# Fitting a minibinder to Streptomyces EspC

The surface this binder covers is mostly helical, with a short stretch of loop, and it mixes acidic, basic, polar and a few nonpolar side chains. It belongs to the excreted virulence factor EspC (type VII ESX diderm) from Streptomyces, and the sequence may be one domain of that protein.

Target: MTDPSTYPVRLAEDIASLIETLHEHLCQATRAEAGEILGTVLDPEDGVLSRLTDLLGTGSRFAQNQAHNGMLPPEVCLAMGRTVNELNSVGEDLAEPVDSFKKVAAQPSATHAFPPKPAASAMVVRRSR

Starting binder, 86 residues: DGNYYIKLDFLEEGVRKVNRELFREVRELIQEVSEAESLEEALEIVEEVVEIAKEVIKKHGKNLTLKITLFGADGKPARTVFVRAQ

Predicted structure:
């Protein structure tokens, strides 16, 4: 059955597809690119993990409200809450690794292994004048 | 053993930084709840979480309310506490 509000569901599907695409990029990334990707994904302020944790935190509150009203089994509320606790704990464990990934990304442009590009590449280079 | 679980939910939205600080402060207590051998032990740990939560809430704004729910092995709430800075 099609949900009348299909945009939010498609948004969730698009996020999943984008994560898969990013995974493919990470699989083929150079050392510096991988550091940048992981540092971005895991950034505690703006990263994917932190935003997903926020989303599931809201989902957990919804699940608790519905379990209170008898609309969901209590086990669902438990699973959601436990998941959010674990994600928060993982986020704290990753604080130091995030710094390390950002350090790797910022290390000398040891682009010696970087393949040459035919022209102004899709890789945007910021020039200081 | 591992039959208890504590759930911590601020009632307000947009509290990610406060929530992270709370979890940092009570992370070990959350693990201790999951290892509690009795309801009485788990409830004692919940009281410790309440005290820390009061301090965190007071530090970041007195208009926040934290809902603490302790779940037992049956997946049902054994205790629910609302924490605010007074």
């Amino acid at each position: 059955m099609t949900d009348p509000s299909t945009y939010p569901v498609r948004l969730a599907e698009d996020i999943a597809s984008l994560i898969e695409t990013l995974h493919e990029h990470l699989c083929q990334a150079t050392r510096a690119e991988a550091g940048e990707i992981l540092g971005t994904v895991l950034d505690p302020e703006d990263g994917v993990l932190s935003r997903l944790t926020d989303l599931l935190g809201t989902g957990s509150r919804f699940a608790q409200n519905q379990a209170h009203n008898g609309m969901l089994p209590p086990e669902v509320c438990l699973a959601m809450g436990r998941t959010v606790n674990e994600l928060n704990s993982v986020g704290e464990d990753l604080a130091e690794p995030v710094d390390s990934f950002k350090k790797v990304a910022a290390q000398p442009s040891a682009t010696h292994a970087f393949p040459p590009k035919p022209a102004a590449s899709a890789m945007v280079v910021r020039r200081s004048r | 053993d591992g039959n208890y679980y504590i759930k911590l939910d601020f009632l307000e939205e947009g509290v990610r930084k406060v929530n992270r600080e709370l979890f940092r402060e009570v992370r070990e207590l959350i693990q201790e709840v999951s290892e509690a051998e009795s309801l009485e032990e788990a409830l004692e740990i919940v009281e410790e979480v309440v005290e820390i939560a009061k301090e965190v809430i007071k530090k970041h704004g007195k208009n926040l309310t934290l809902k603490i729910t302790l779940f037992g092995a049956d997946g049902k709430p054994a205790r629910t506490v609302f924490v605010r800075a007074q």

Nothing here is measured: the structures are predicted, and every statement about binding is inferred from them. Each variant adds mutations to the incumbent, the best binder so far, and is compared with it.

## I6L and R16K

The binder's Ile6 hydrogen-bonds through its backbone to the target's Asn85, while Arg16 bonds to the target's Glu45 backbone and forms a salt bridge with Asp54. Do similar side chains serve as well?

The pair is predicted to be harmless but no better, so the incumbent stays. Leu6 keeps the backbone bond, and Lys16 keeps both links and adds a hydrogen bond to the target's Ser50. Either positive side chain seems to suit this acidic patch.

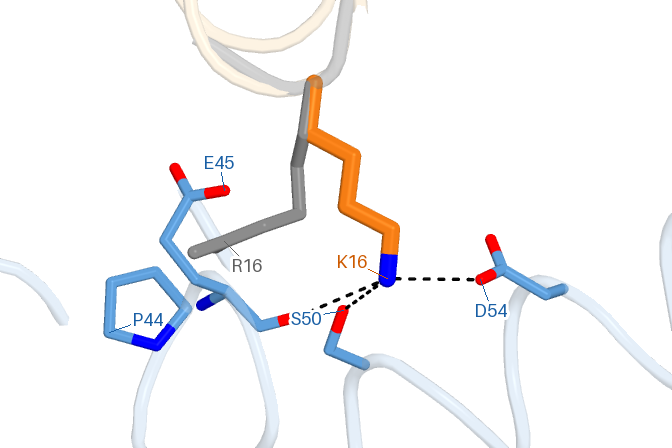
R16K near the target's Pro44, Glu45, Ser50 and Asp54, with the old binder laid onto the new pose, the old side chain gray, the new one orange and target residues blue. Dashes in these pictures mark polar contacts in a single prediction; some don't hold up in repeat predictions, and the text doesn't count them.

## D9T, N19H and F23Q

The binder's Asp9 rests against the target's Arg61, Asn19 grazes Asn88, and Phe23 lies across Asn85 and Asn88. What comes of replacing all three?

The variant is inferior by the score and is dropped. It cannot be placed reliably on the target, so there are no new contacts to read. Losing the broad face of Phe23 is one possible cause.

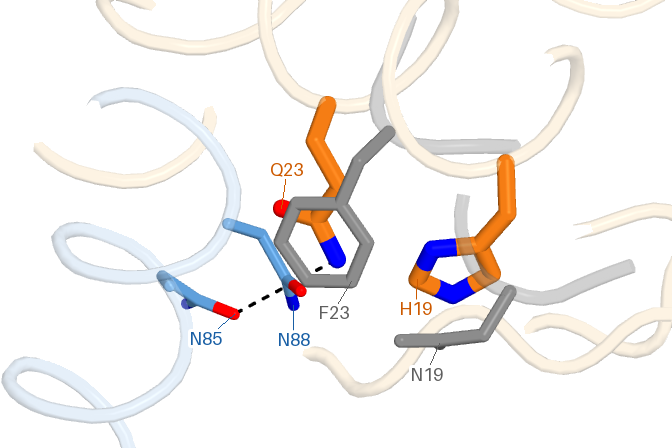
F23Q and N19H beside the target's Asn85 and Asn88.

## S34D and Q86N

Neither Ser34, on the binder's first helix, nor Gln86, at its tail, holds a steady contact. Can mutations here matter?

They are predicted to be helpful, and this variant becomes the incumbent. Asp34 forms a salt bridge and a backbone hydrogen bond with the target's Arg82, which also bonds to the backbone of the binder's Tyr4. Asn86 still has no steady partner, so the new charge pair is the likelier explanation.

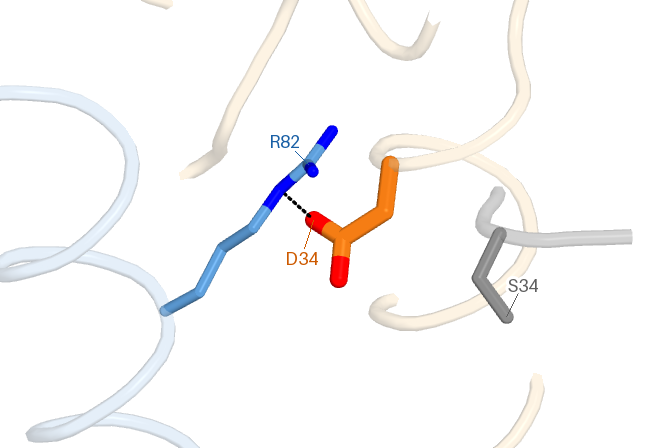
S34D with the target's Arg82.

## I30T and A73W

Ile30 on the binder's first helix leans on the target's Asn85, and loop residue Ala73 just brushes Pro74. How does shrinking one and enlarging the other fare?

The variant is about level by the score and is not kept. Thr30 eases away from Asn85, while the binder's Arg27 and Gln31 gain links to the target's Glu86. Even the large Trp73 only skims the target's Pro74 and Leu78.

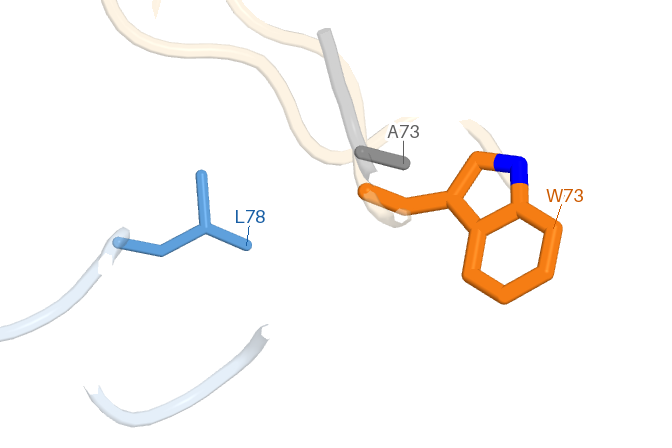
A73W near the target's Leu78.

## D9E, R16K and K76R

In this incumbent, Asp9 has no steady partner, Arg16 engages the target's Glu45, Ser50 and Asp54, and Lys76 barely reaches His68. Does side-chain shape matter when every charge is preserved?

The variant is superior by the score and takes over. Glu9 forms a salt bridge with the target's Arg61, Arg76 bonds to the His68 backbone, and Lys16 retains Ser50 and Asp54. Since R16K brought no gain earlier, the added reach at binder positions 9 and 76 is the more plausible source.

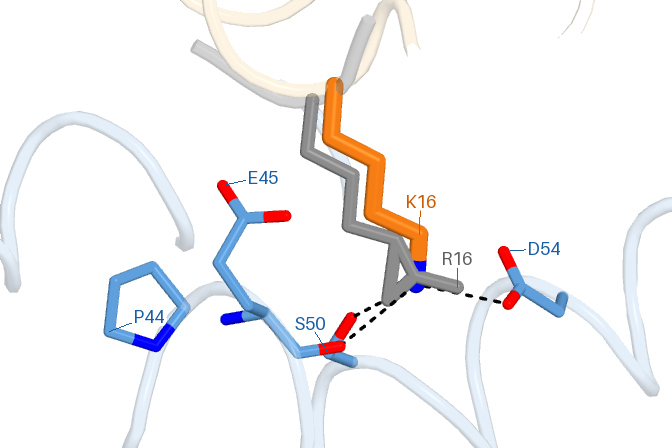
R16K among the target's Pro44, Glu45, Ser50 and Asp54.

## E21Q and G72A

The binder's Glu21 and Gly72 make only glancing contact with the target's Glu92 and Leu78, respectively. What does removing a charge and adding a methyl group do?

Both together are predicted to be harmless, and the incumbent stands. The new residues remain just as peripheral, which probably explains the tie.

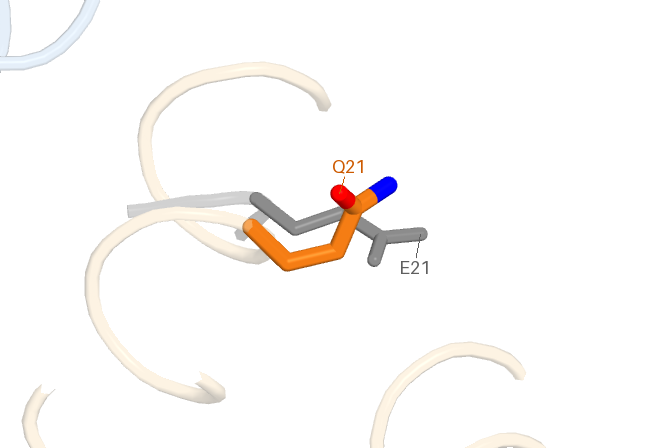
E21Q, with no target residue close enough to be drawn.

## R24E and R27E

On the binder's first helix, Arg24 pairs with the target's Glu92, while Arg27 pairs with Asp93 and lies against Ser89. What if both charges are reversed?

The reversal is predicted to be very harmful and is discarded. Glu24 now sits beside the like-charged Glu92, and Glu27 has no steady contact. Attraction has presumably given way to repulsion.

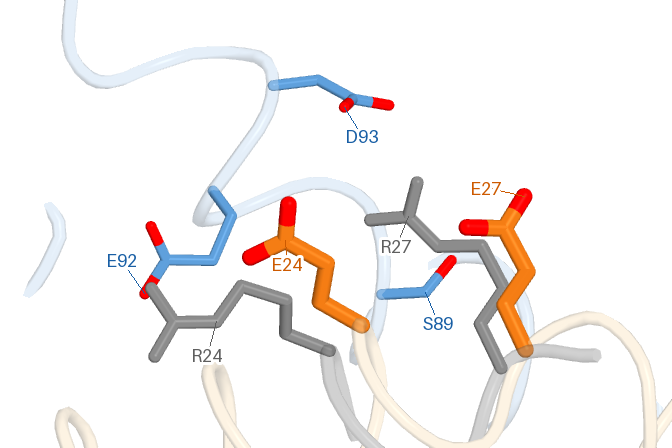
R24E and R27E facing the target's Ser89, Glu92 and Asp93.

## E9Y, K16S and G75L

The binder's Glu9 and Lys16 hold salt bridges to the target's Arg61 and Asp54, and Gly75 lies at the fringe of Pro74 and Cys77. How do uncharged replacements compare?

This variant is inferior by the score, so the incumbent remains. Tyr9, Ser16 and Leu75 touch the target's Arg61, Glu45 and Pro74, respectively, but both bridges vanish, as does one from the binder's Arg20 to Glu45. The new packing apparently cannot repay that loss.

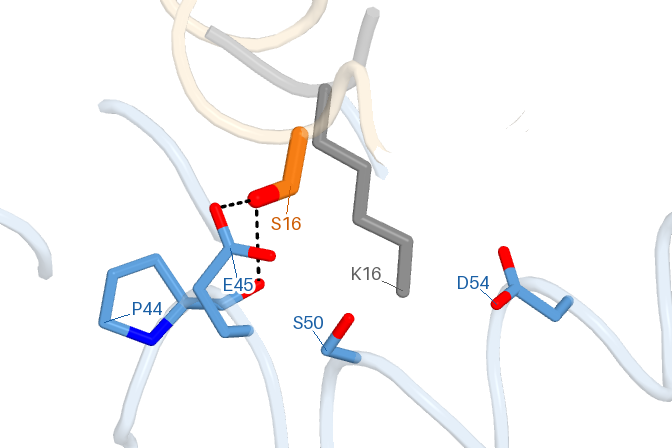
K16S near the target's Pro44, Glu45, Ser50 and Asp54.

## R24Q and R27L

The binder's Arg24 and Arg27 still pair with the target's Glu92 and Asp93. What happens with neutral side chains here?

The variant is far inferior by the score and is rejected. Gln24 still touches Glu92 and Leu27 touches Ser89, but neither can form a salt bridge. This suggests that avoiding repulsion is not enough and that the positive charge itself matters, although the two positions are not tested separately.

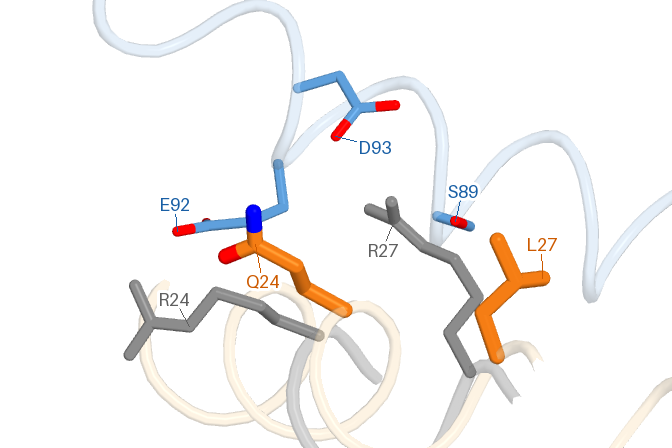
R24Q and R27L facing the target's Ser89, Glu92 and Asp93.

## E9T, K16N and R20V

The binder's Glu9 pairs with the target's Arg61, Lys16 with Asp54, and Arg20 with both Glu45 and Glu92. What do shorter, neutral residues offer?

The set is predicted to be harmful and is left behind. Thr9 has no steady contact, Asn16 hydrogen-bonds to the target's Glu45, and Val20 merely rests on Glu92. The lost salt bridges probably outweigh new contacts from the binder's loop around Ala73.

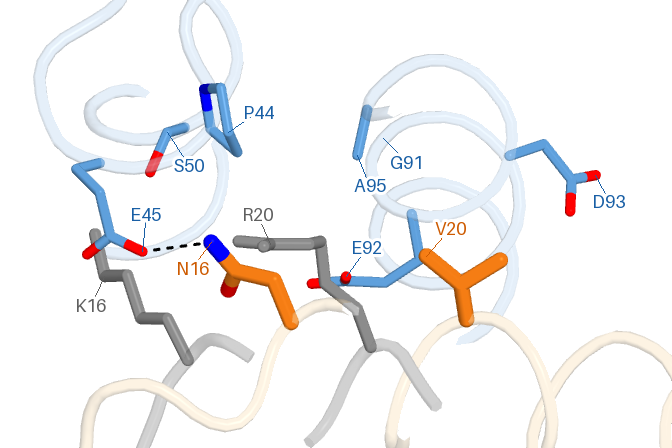
R20V and K16N, with target residues including Glu45, Ser50, Glu92 and Asp93.

## I57L and A73P

Ile57, in the binder's second helix, has no steady target contact, and Ala73 skims the target's Pro74 and Leu78. Does reshaping the helix residue and stiffening the loop register?

The score shows little difference, and neither mutation is kept. Contacts at both positions are unchanged. Having also accepted tryptophan, binder position 73 looks permissive.

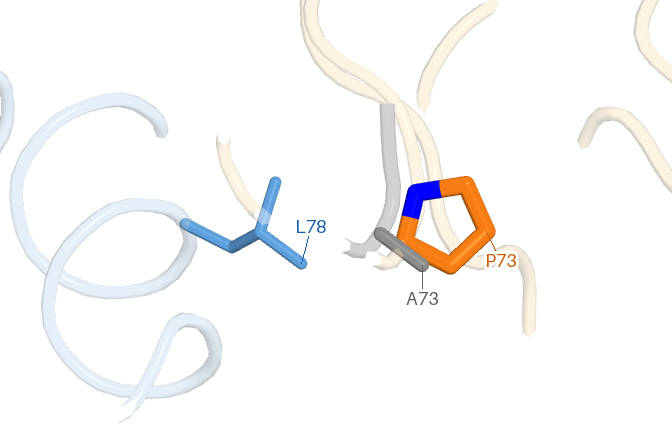
A73P near the target's Leu78.

## I6V and I30T

Both of these binder isoleucines meet the target's Asn85, Ile6 through its backbone and Ile30 by packing. What does trimming them together do?

It is predicted to be helpful, giving a new incumbent. Val6 keeps the backbone bond while Thr30 withdraws. The binder's Tyr5 gains contact with the target's Arg82, the Phe23 backbone bonds to Ser89, and Gln31 bonds to Glu86. Smaller side chains may let the neighbours settle, but I30T gave no gain alongside A73W, so the benefit may need Val6 or the other mutations since adopted.

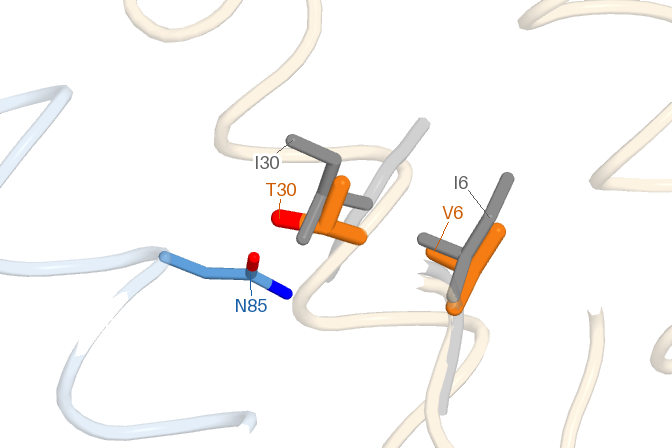
I6V and I30T around the target's Asn85.

## K16N, F23H and D34Y

Along the binder's first helix, Lys16 pairs with the target's Asp54, Phe23 covers Asn85 and Asn88, and Asp34 pairs with Arg82. How does the helix fare with three new side chains?

The variant is far inferior by the score and is set aside. No trustworthy pose emerges. Both variants lacking Phe23 share this problem, which hints that the ring matters, but this one also removes two salt bridges.

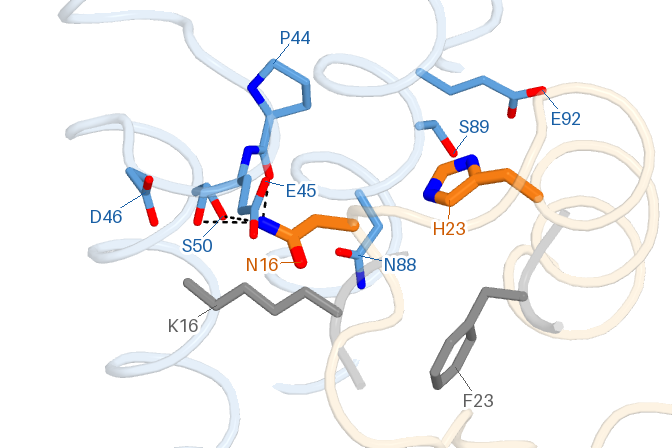
K16N and F23H, with target residues including Glu45, Ser50, Asn88 and Ser89.

## F10W, V46A and F71I

The binder's Phe10 and Val46 have no steady target contact, while Phe71, on the second strand, rests on the target's Gln64. What follows from resizing these nonpolar residues?

The variant is superior by the score, and all three mutations carry forward. Ile71 still rests on Gln64, and Trp10 and Ala46 gain no partner. The binder's Asp1 acquires a salt bridge to the target's Arg82, but hydrogen bonds are lost elsewhere, so the contacts do not clearly explain the gain.

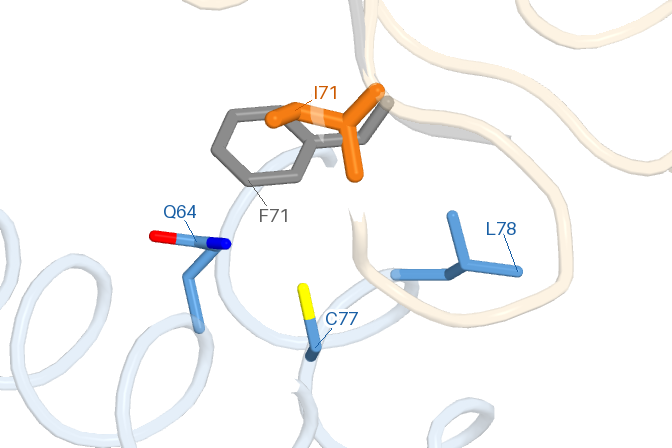
F71I near the target's Gln64, Cys77 and Leu78, with the old binder laid onto the new pose.

## K16E, R27K and D74E

The binder's Lys16 engages the target's Ser50 and Asp54, Arg27 pairs with Asp93, and Asp74 grazes Ala67 and Pro74. What is the effect of one charge reversal and two conservative swaps?

The combination is predicted to be harmful, and the incumbent holds. Lys27 preserves its salt bridge and Glu74 stays peripheral. Glu16 is the likely cause, since it loses the target's Ser50 and Asp54 and sits near the negative Glu45. Bridges from the binder's Arg20 and Asp1 also disappear.

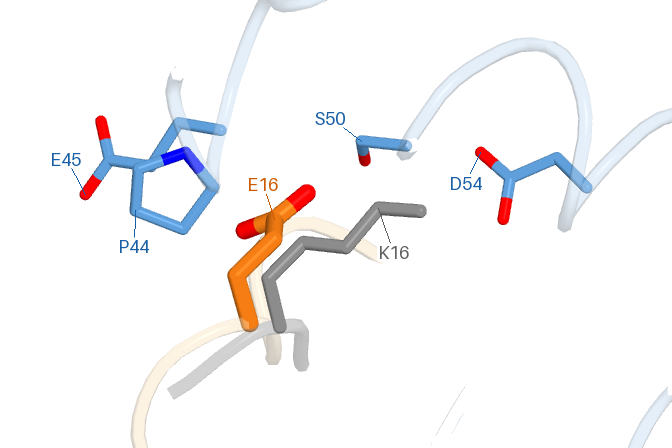
K16E among the target's Pro44, Glu45, Ser50 and Asp54.

## Y4F and K7Q

The binder's Tyr4 bonds through its backbone to the target's Arg82, and Lys7 now scarcely touches Gln64. What does giving up a hydroxyl and a positive charge do?

The variant is superior by the score and replaces the incumbent. Phe4 keeps the backbone bond, and Gln7 lightly touches the target's Ser60, Arg61 and Gln64. The binder's Glu9 now packs against Arg61, and its Pro77 against His68. Removing a positive charge near Arg61 may help, though neither mutation is tested alone.

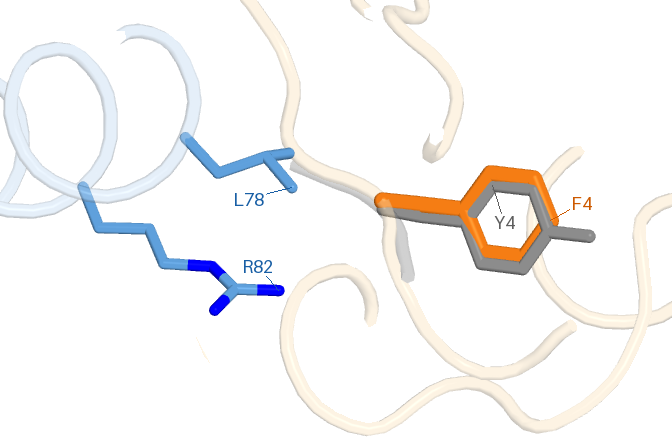
Y4F near the target's Leu78 and Arg82.

## What this target wants

That last variant is the best overall, far superior to the start by the score, and its interface is confidently predicted.

Final binder: DGNFYVQLEWLEEGVKKVNRELFREVRELTQEVDEAESLEEALEIAEEVVEIAKEVIKKHGKNLTLKITLIGADGRPARTVFVRAN

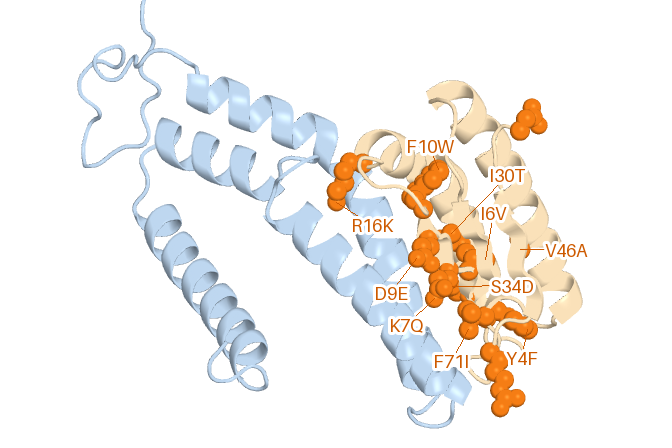
The final complex, with the target pale blue, the binder pale orange and side chains that differ from the start as orange spheres.

The predictions favor positive side chains along the binder's first helix: lysine or arginine at 16 for the target's Asp54, and arginine at 20 for Glu45, at 24 for Glu92, and at 27 for Glu86 and Asp93. They favor acids opposite the target's arginines, with Glu9 reaching Arg61 and Asp34 meeting Arg82.

Phe23 appears worth keeping over the target's Asn85 and Asn88. Binder positions 4 and 6 bond through their backbones to Arg82 and Asn85, allowing some side-chain freedom. The binder's Tyr5 covers the target's Cys77, Leu78 and Gly81, Ile71 meets Gln64, and Arg76 meets His68.

Above all, the predictions argue against neutralizing or reversing binder positions 24 and 27 together. They also disfavor neutral or acidic residues at 16 and polar replacements for Phe23, though those appear only alongside other mutations.